# Refining a Minibinder Against a Peptidase M15A Domain

The starting design is a helical minibinder of 76 residues that rests on its target, a peptidase M15A C-terminal domain-containing protein, mainly through its third and fourth helices and its tail. All structures here are computed, and every statement about binding comes from a prediction of the interface, not a measurement.

Target sequence: MYKCKHFKIQELVTPQMHAAWGERCWSLFDDRLLRTLDALRERFGPCTINDWSWGGSFKYSGFRDENFYGSTQKYLDSRSQHKYGRAADCKFRNHTADQVRKYILENPEEFPYVKFIECSPLANGTSMSWVHIDVRNSEDVQCWSPKEGFIDADEVIRRKL

Starting design: MEEEDKKKLIKYLKELVKDENASDDIKKESRKLIKKLKSGKIKAFFDVLEELEKAPMHVRNKIMMWLSENFGVQPL

The two are predicted to dock like this:
Amino acid sequence: MYKCKHFKIQELVTPQMHAAWGERCWSLFDDRLLRTLDALRERFGPCTINDWSWGGSFKYSGFRDENFYGSTQKYLDSRSQHKYGRAADCKFRNHTADQVRKYILENPEEFPYVKFIECSPLANGTSMSWVHIDVRNSEDVQCWSPKEGFIDADEVIRRKL
Amino acid sequence: MEEEDKKKLIKYLKELVKDENASDDIKKESRKLIKKLKSGKIKAFFDVLEELEKAPMHVRNKIMMWLSENFGVQPL
Repeated sequence: MYKCKHFKIQELVTPQMHAAWGERCWSLFDDRLLRTLDALRERFGPCTINDWSWGGSFKYSGFRDENFYGSTQKYLDSRSQHKYGRAADCKFRNHTADQVRKYILENPEEFPYVKFIECSPLANGTSMSWVHIDVRNSEDVQCWSPKEGFIDADEVIRRKL
Repeated sequence: MEEEDKKKLIKYLKELVKDENASDDIKKESRKLIKKLKSGKIKAFFDVLEELEKAPMHVRNKIMMWLSENFGVQPL
């Protein structure tokens, strides 16, 4: 069972899941996600996923449990990769989100498991300030923006999306 | 949704209602969300995201950006 070198489990799960499962919560995640998070942390330095364990309000940037959805049926219907332990949303202290996305796309050998990149522009035309890490079961990397839909990786790089 | 998180969201929405620079749509949708949060019709962050999908795009984007910055909550 892989456990992150650079993250405590509290940074990746909800307070409720941590209270119920403790260190067993590592088993909720795809190990490809956890290895990717460590690689990103080593490359780019400090990043925030959840911060509830030290007084913050972020609880759902990693694993999303039934409490995020408010009902069993909405939880069962969701296909969010956060629900499957295959996604996390990261905010890097020392780098912009577009810098991180560009580097990931330019260095697939360093980040072989990233399969879906959410990118700018947001629907209002502004930048996406977080990095969505997504290791879904796909052969090809896909890039997608709320405003423009799917975008070629070369365009994401060129436009700094 | 924890009560602390709900109170923080309601406080933000009340600030939008009082913001003289906010659009009429922003104020209207913020009042609607406050009412639903206080009545218990909205219980989870996912419920908030679902309501925002029904709102005009500029309202949805403004409030979703704030949710991202303050709760680390995004729609995907």

On helix 3, binder Phe45 and Phe46 meet an aromatic patch formed by target Tyr60, Phe68 and Tyr69, while binder Asp47 and Glu50 form salt bridges with target Lys74. Helix 4 runs past target Ala123, Asn124 and Trp130, and the tail reaches target Arg64, Asp89 and Trp144. Near the N-terminus, binder Glu2 and Asp5 pair with target Lys59.

Each mutant carries substitutions in the binder and is compared with its parent, the best design up to that point.

## 1. Asp47Leu + Leu76His

Predicted binding is stronger with Asp47Leu + Leu76His. On helix 3, position 47 trades its salt bridge with target Lys74 for nonpolar contact with the same lysine. At the tip of the tail, histidine keeps leucine's contacts with target Glu118 and Trp144 and its backbone hydrogen bond to target Arg64, although binder Gln74 loses its own bond to that arginine.

A polar ring may suit a site that is both acidic and aromatic, but either substitution could account for the gain. Both are carried forward.

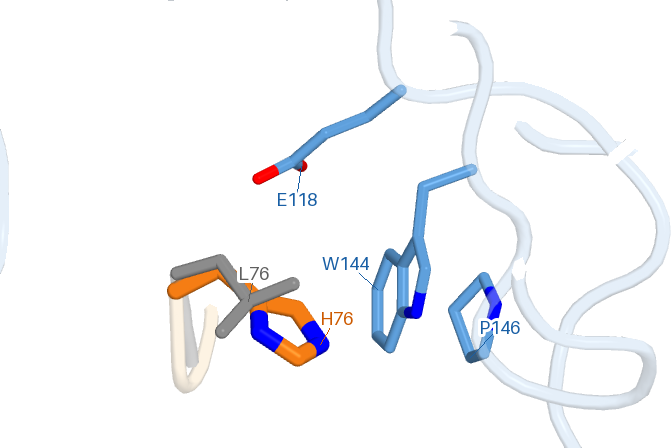
Leu76His beside target Glu118 and Trp144, with the old side chain gray, the new one orange and target residues blue. Here and below, any dashes link polar atoms that lie close in one sampled model; a bond that most other predictions lack is treated as absent in the text.

## 2. Ser68Asn + Gln74Ser

Ser68Asn + Gln74Ser has a large negative predicted effect. In the parent, Ser68 on helix 4 and Gln74 in the tail both touch target Trp130, whereas the mutant has no reliable placement on the target. Changing two neighbors of one ring may unsettle this region, but the contacts do not show that either substitution is harmful alone.

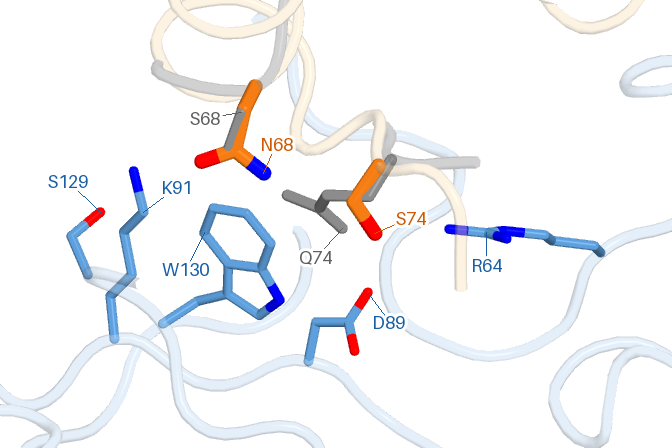
Ser68Asn and Gln74Ser laid onto the parent's pose, near target Arg64, Asp89, Lys91 and Trp130.

## 3. Phe45Leu + Phe71Glu

With Phe45Leu + Phe71Glu, predicted binding is much weaker. The parent's Phe45 lies against target Tyr60 and Phe68, and its Phe71, at the end of helix 4, covers target Ser57. No convincing complex emerges once both rings are gone. Leucine offers less flat surface and glutamate is costly to shield from water, so either could be responsible.

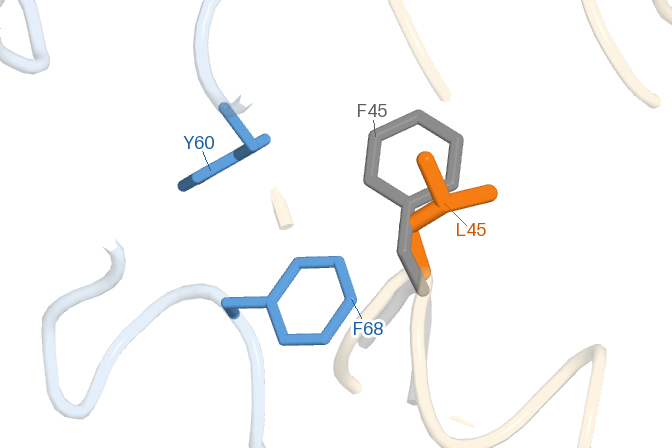
Phe45Leu overlaid on the parent's pose, beside target Tyr60 and Phe68.

## 4. Met57Pro + Ser68Asn

The predicted effect of Met57Pro + Ser68Asn is positive. Position 57, early in helix 4, makes no lasting target contact in either parent or mutant. Where serine only touches target Trp130, Asn68 also hydrogen-bonds to target Lys91 through both backbone and side chain. Binder Gln74 gains a hydrogen bond to target Asp89 as well.

The longer reach of the amide is a plausible explanation, though proline may contribute by shaping the helix. Asparagine at 68 is evidently acceptable here, despite mutant 2. This mutant becomes the parent.

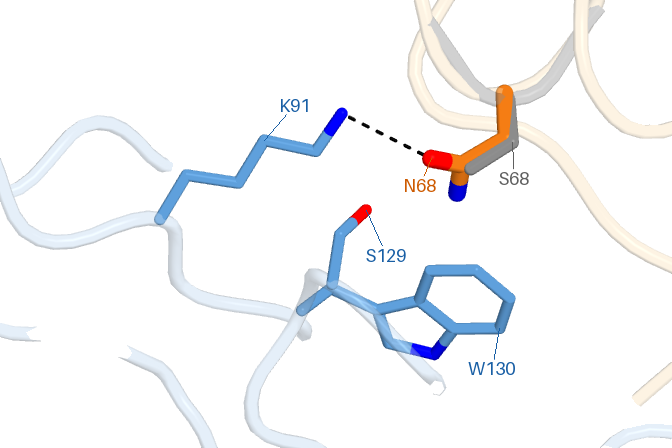
Ser68Asn with target Lys91, Ser129 and Trp130.

## 5. Leu49Val

Leu49Val makes predicted binding far weaker. Leucine on helix 3 only grazes target Phe68, and valine makes no consistent contact. Losses also appear in the tail: binder Val73 leaves target Tyr60, and binder His76 loses target Arg64 and Glu118. The shorter, β-branched valine may alter the helical packing that positions the tail, so even a marginal contact residue can matter.

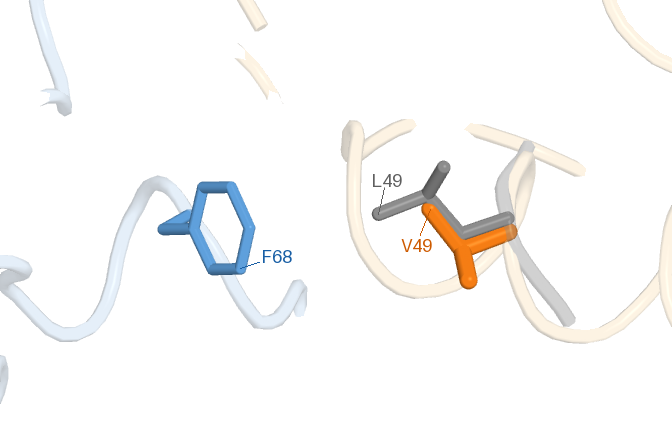
Leu49Val next to target Phe68.

## 6. Phe45Ser

The single substitution Phe45Ser has a strongly negative predicted effect. A small hydroxyl side chain replaces the ring that meets target Tyr60 and Phe68, and the binder no longer docks with any certainty. This isolates position 45, as mutant 3 does not, and suggests that the aromatic patch needs a large nonpolar partner.

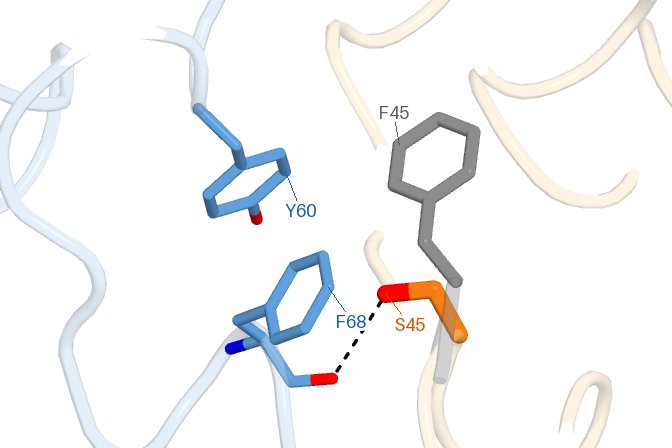
Phe45Ser facing target Tyr60 and Phe68.

## 7. Lys43Glu + Glu50Ala

Predicted binding is much weaker for Lys43Glu + Glu50Ala. In the parent, Lys43 in the loop before helix 3 brushes target Gly70, while Glu50 supplies the remaining salt bridge to target Lys74. The mutant has no dependable bound arrangement. Loss of the ion pair is a likely cause, although the charge reversal at 43 cannot be excluded.

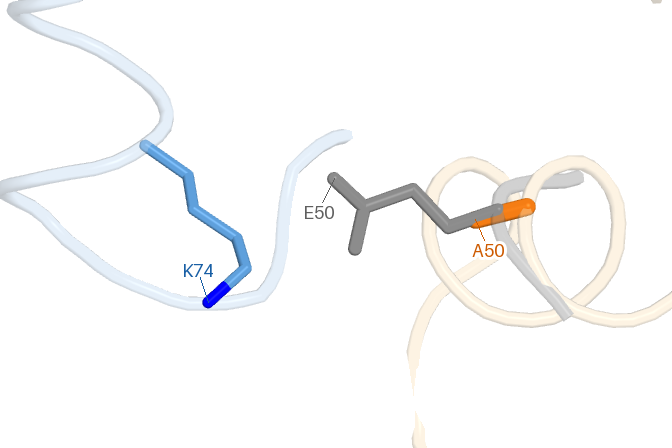
Glu50Ala opposite target Lys74.

## 8. Gly72Tyr

For Gly72Tyr, the predicted effect is large and negative. Gly72 sits where helix 4 gives way to the tail, its backbone hydrogen-bonded to target Ser61. With tyrosine there, the binder's position becomes uncertain. Glycine allows close approach and backbone angles that other residues resist, and a bulky ring probably interferes with one or both.

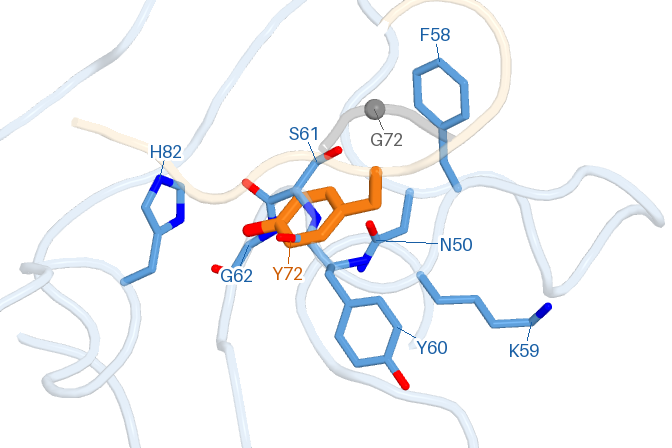
Gly72Tyr placed on the parent's pose, among target Phe58, Lys59, Tyr60 and Ser61.

## 9. Glu4Leu + Asn68Phe

Glu4Leu + Asn68Phe gives far weaker predicted binding. In the parent, Glu4 on helix 1 pairs with target Lys59, and Asn68 bonds to target Lys91 beside Trp130. Neither new side chain can accept a hydrogen bond from lysine, which may explain why no credible complex is found. Their separate shares of the loss are unknown.

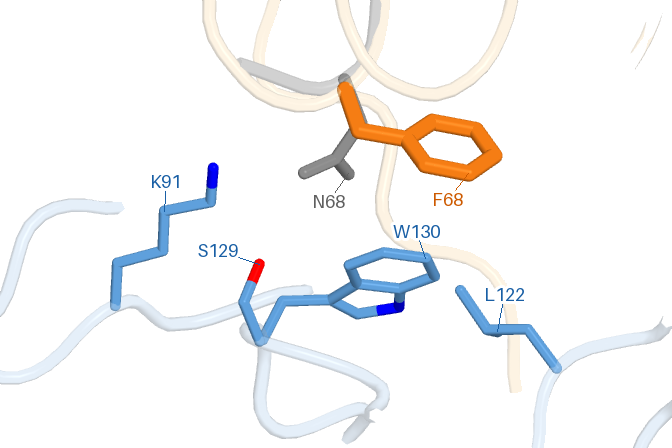
Asn68Phe superimposed on the parent's pose, near target Lys91, Leu122 and Trp130.

## 10. Phe46Met + Phe71Leu

Combining Phe46Met + Phe71Leu has a strongly negative predicted effect. The parent's Phe46 nestles among target Phe68, Tyr69 and Lys74, with a main-chain hydrogen bond to that phenylalanine, and its Phe71 touches target Ser57. Both replacements are hydrophobic, yet the mutant cannot be placed reliably, so shape may matter. This mutant and mutant 3 share the loss of Phe71, which casts suspicion on that change without isolating it.

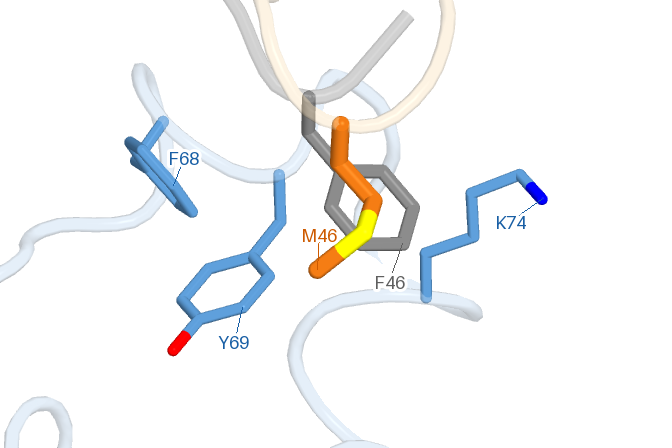
Phe46Met amid target Phe68, Tyr69 and Lys74.

## 11. Ala44Met + Glu50Arg + His76Asn

Predicted binding becomes much weaker with Ala44Met + Glu50Arg + His76Asn. In the parent, loop residue Ala44 touches target Tyr69, Glu50 pairs with target Lys74, and His76 meets target Arg64, Glu118 and Trp144. The mutant lacks a well-defined binding mode. Repulsion between the new arginine and the lysine is plausible, but so are crowding at 44 and loss of the ring at 76.

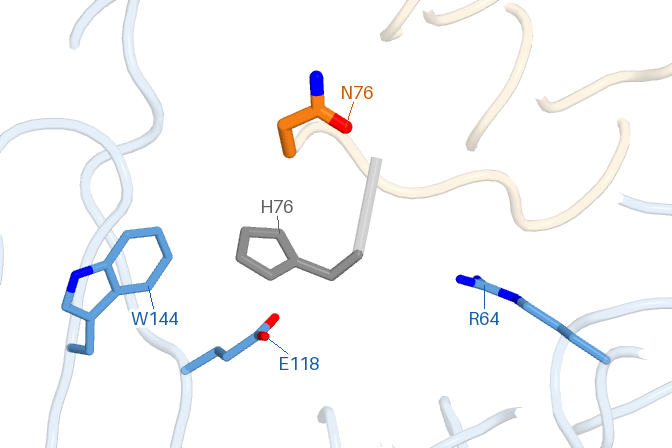
His76Asn laid onto the parent's pose, with target Arg64, Glu118 and Trp144.

## 12. Glu2Phe + Asn61Gln

The predicted effect of Glu2Phe + Asn61Gln is negative. Near the N-terminus, Phe2 keeps glutamate's contact with target Lys59 and adds target Pro15 and Gln16. On helix 4, Gln61 touches target Asn124 as asparagine does. Meanwhile, binder His76 loses contact with target Glu118. Extra surface at the edge of the interface apparently fails to repay the costs of this pair.

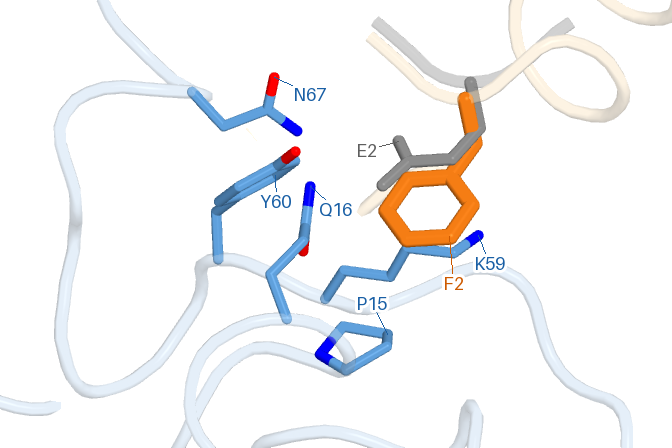
Glu2Phe near target Pro15, Gln16 and Lys59.

## 13. Lys8Glu + His58Asp

Lys8Glu + His58Asp gives stronger predicted binding. Lys8 on helix 1 makes only glancing contact with target Ser57, and Glu8 has no persistent partner. Position 58 on helix 4 has none before or after. The contacts therefore do not explain the gain, although the more negative overall charge might play a part. Both substitutions are retained.

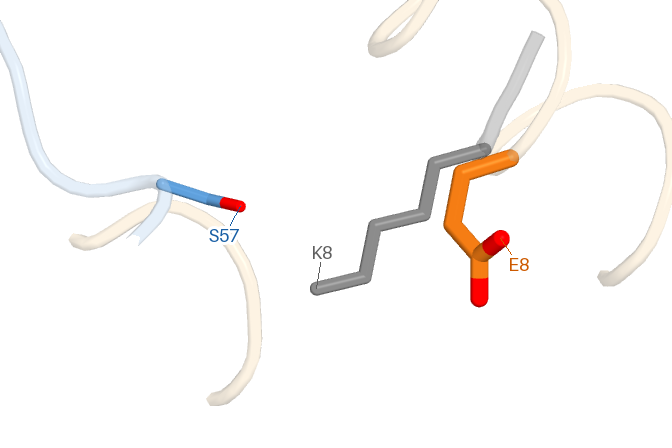
Lys8Glu with target Ser57.

## 14. Leu47Trp + Glu50Asn

With Leu47Trp + Glu50Asn, predicted binding is far weaker. Both helix 3 positions engage target Lys74 in the parent, Leu47 by packing and Glu50 by charge, and the mutant finds no trustworthy fit. Tryptophan may crowd the lysine, and neutral asparagine cannot form a salt bridge. Alanine, arginine and asparagine at 50 all accompany large predicted losses, though always alongside other substitutions.

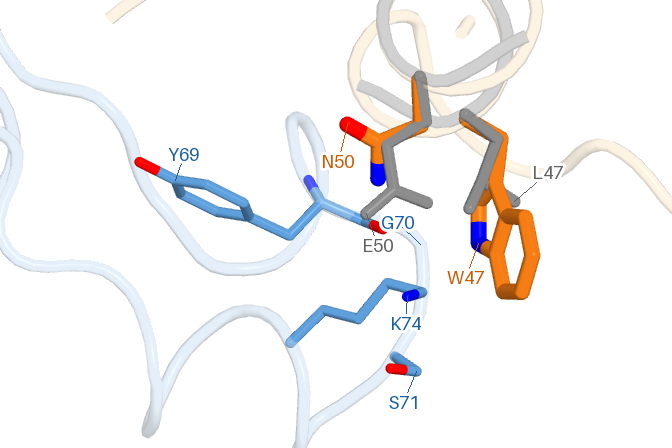
Leu47Trp and Glu50Asn overlaid on the parent's pose, near target Tyr69 and Lys74.

## 15. Gln74Ser

On its own, Gln74Ser has a positive predicted effect. Serine gives up glutamine's packing against target Asp89 but keeps the hydrogen bond to it, the backbone bond to target Arg64 and the contact with target Trp130. Its hydroxyl adds a bond to the arginine. Elsewhere, binder Met64 now meets target Leu122 and Trp130, and the backbone of binder His76 bonds to target Ser80.

The shorter side chain may let the binder settle closer, and it passes into the new parent. That parent contains both substitutions of mutant 2, now alongside Glu8, Pro57 and Asp58, so their predicted effect depends on the surrounding sequence.

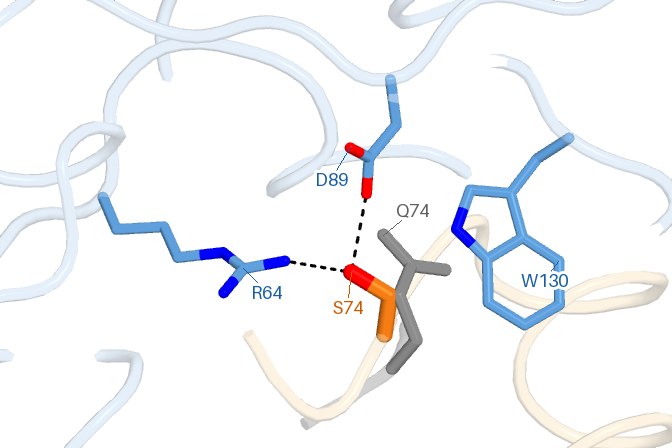
Gln74Ser among target Arg64, Asp89 and Trp130.

## 16. Phe46Glu + Asn61Ser

Predicted binding is essentially unchanged by Phe46Glu + Asn61Ser. Glu46 loses contact with target Lys74 but preserves the main-chain bond to target Phe68 and still touches that ring and target Tyr69. Whereas Asn61 bonds to target Asn124 and Thr126, Ser61 bonds to the former's side chain and to the backbone of target Ala123 and Asn124.

Other contacts shift in both directions: binder His76 gains a bond to target His82, for example, while binder Met64 loses its packing. Gains and losses may cancel, and the parent is kept. In this combination, position 46 does not require a ring.

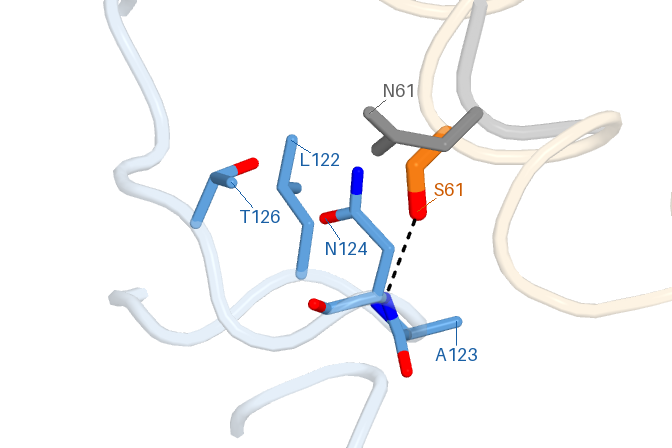
Asn61Ser beside target Ala123, Asn124 and Thr126.

## 17. Phe46Tyr + Asn61Asp + Met65Val

Phe46Tyr + Asn61Asp + Met65Val makes predicted binding stronger. Tyr46 preserves phenylalanine's contacts with target Phe68, Tyr69 and Lys74. Asp61 exchanges asparagine's hydrogen bonds for bonds to the backbone of target Ala123 and Asn124, and rests against both. Further along helix 4, Met65 lies against target Leu122 and Trp130, whereas Val65 scarcely reaches the leucine. Binder Glu2 also loses contact with target Lys59.

A carboxylate is a good acceptor for a loop's backbone NH groups, which may outweigh the lost packing, but no single substitution can be credited. All three are carried forward.

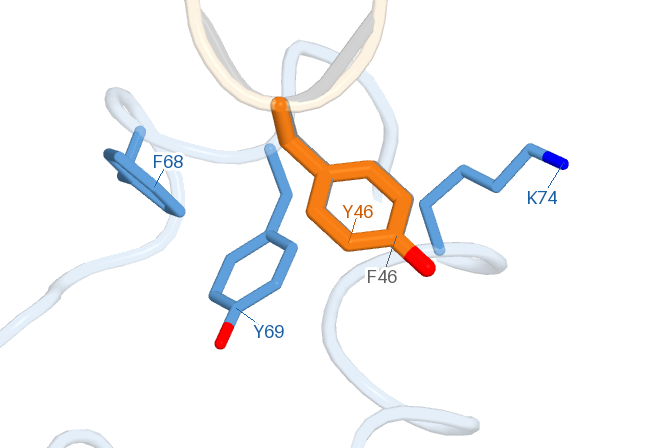
Phe46Tyr against target Phe68, Tyr69 and Lys74.

## 18. Ser74Ile

Ser74Ile has a negative predicted effect. Isoleucine keeps the tail's backbone bond to target Arg64 and presses against target Asp89, Trp130 and His132, but it cannot make serine's side-chain bonds to the arginine and aspartate. Binder Asn68 also loses its backbone bond to target Lys91. At this charged site, added nonpolar contact seems a poor exchange for hydrogen bonds.

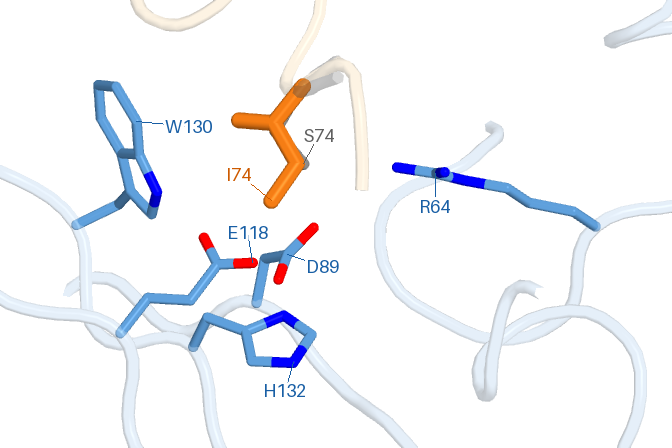
Ser74Ile with target Arg64, Asp89, Trp130 and His132.

## The resulting design

The best design overall is mutant 17, which has a confidently modelled interface and much stronger predicted binding than the starting design. It carries Lys8Glu + Phe46Tyr + Asp47Leu + Met57Pro + His58Asp + Asn61Asp + Met65Val + Ser68Asn + Gln74Ser + Leu76His.

Final sequence: MEEEDKKELIKYLKELVKDENASDDIKKESRKLIKKLKSGKIKAFYLVLEELEKAPPDVRDKIMVWLNENFGVSPH

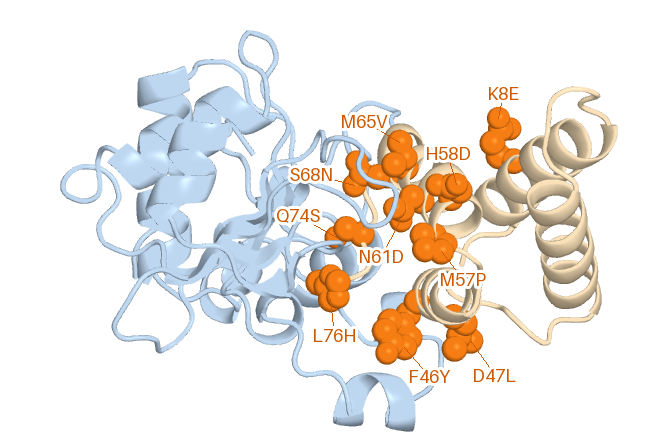
The final complex, with the target pale blue, the binder pale orange and side chains that differ from the start shown as orange spheres.

## What this target wants from a binder

Along helix 3, the predictions favor phenylalanine at 45 against target Tyr60 and Phe68, supported by leucine at 49. Position 46 keeps its main-chain bond as phenylalanine, tyrosine or glutamate. Glutamate at 50, facing target Lys74, also appears important, although that evidence comes only from combined substitutions.

Along helix 4 and the tail, they favor compact polar side chains. The clearest case is serine at 74, bridging target Arg64 and Asp89. Combined substitutions also support aspartate at 61 against the backbone of target Ala123 and Asn124, asparagine at 68 beside target Lys91, and histidine at 76 on target Trp144. Where helix and tail join, glycine is preferred at 72, and probably phenylalanine at 71.

The predictions argue against a small polar residue at 45, valine at 49, bulk at 72 and a nonpolar side chain at 74, and they call for caution in removing the charge at 50 or the ring at 71. Overall, they favor nonpolar packing on the target's aromatic patch and well-placed hydrogen bonds at the charged sites around target Trp130.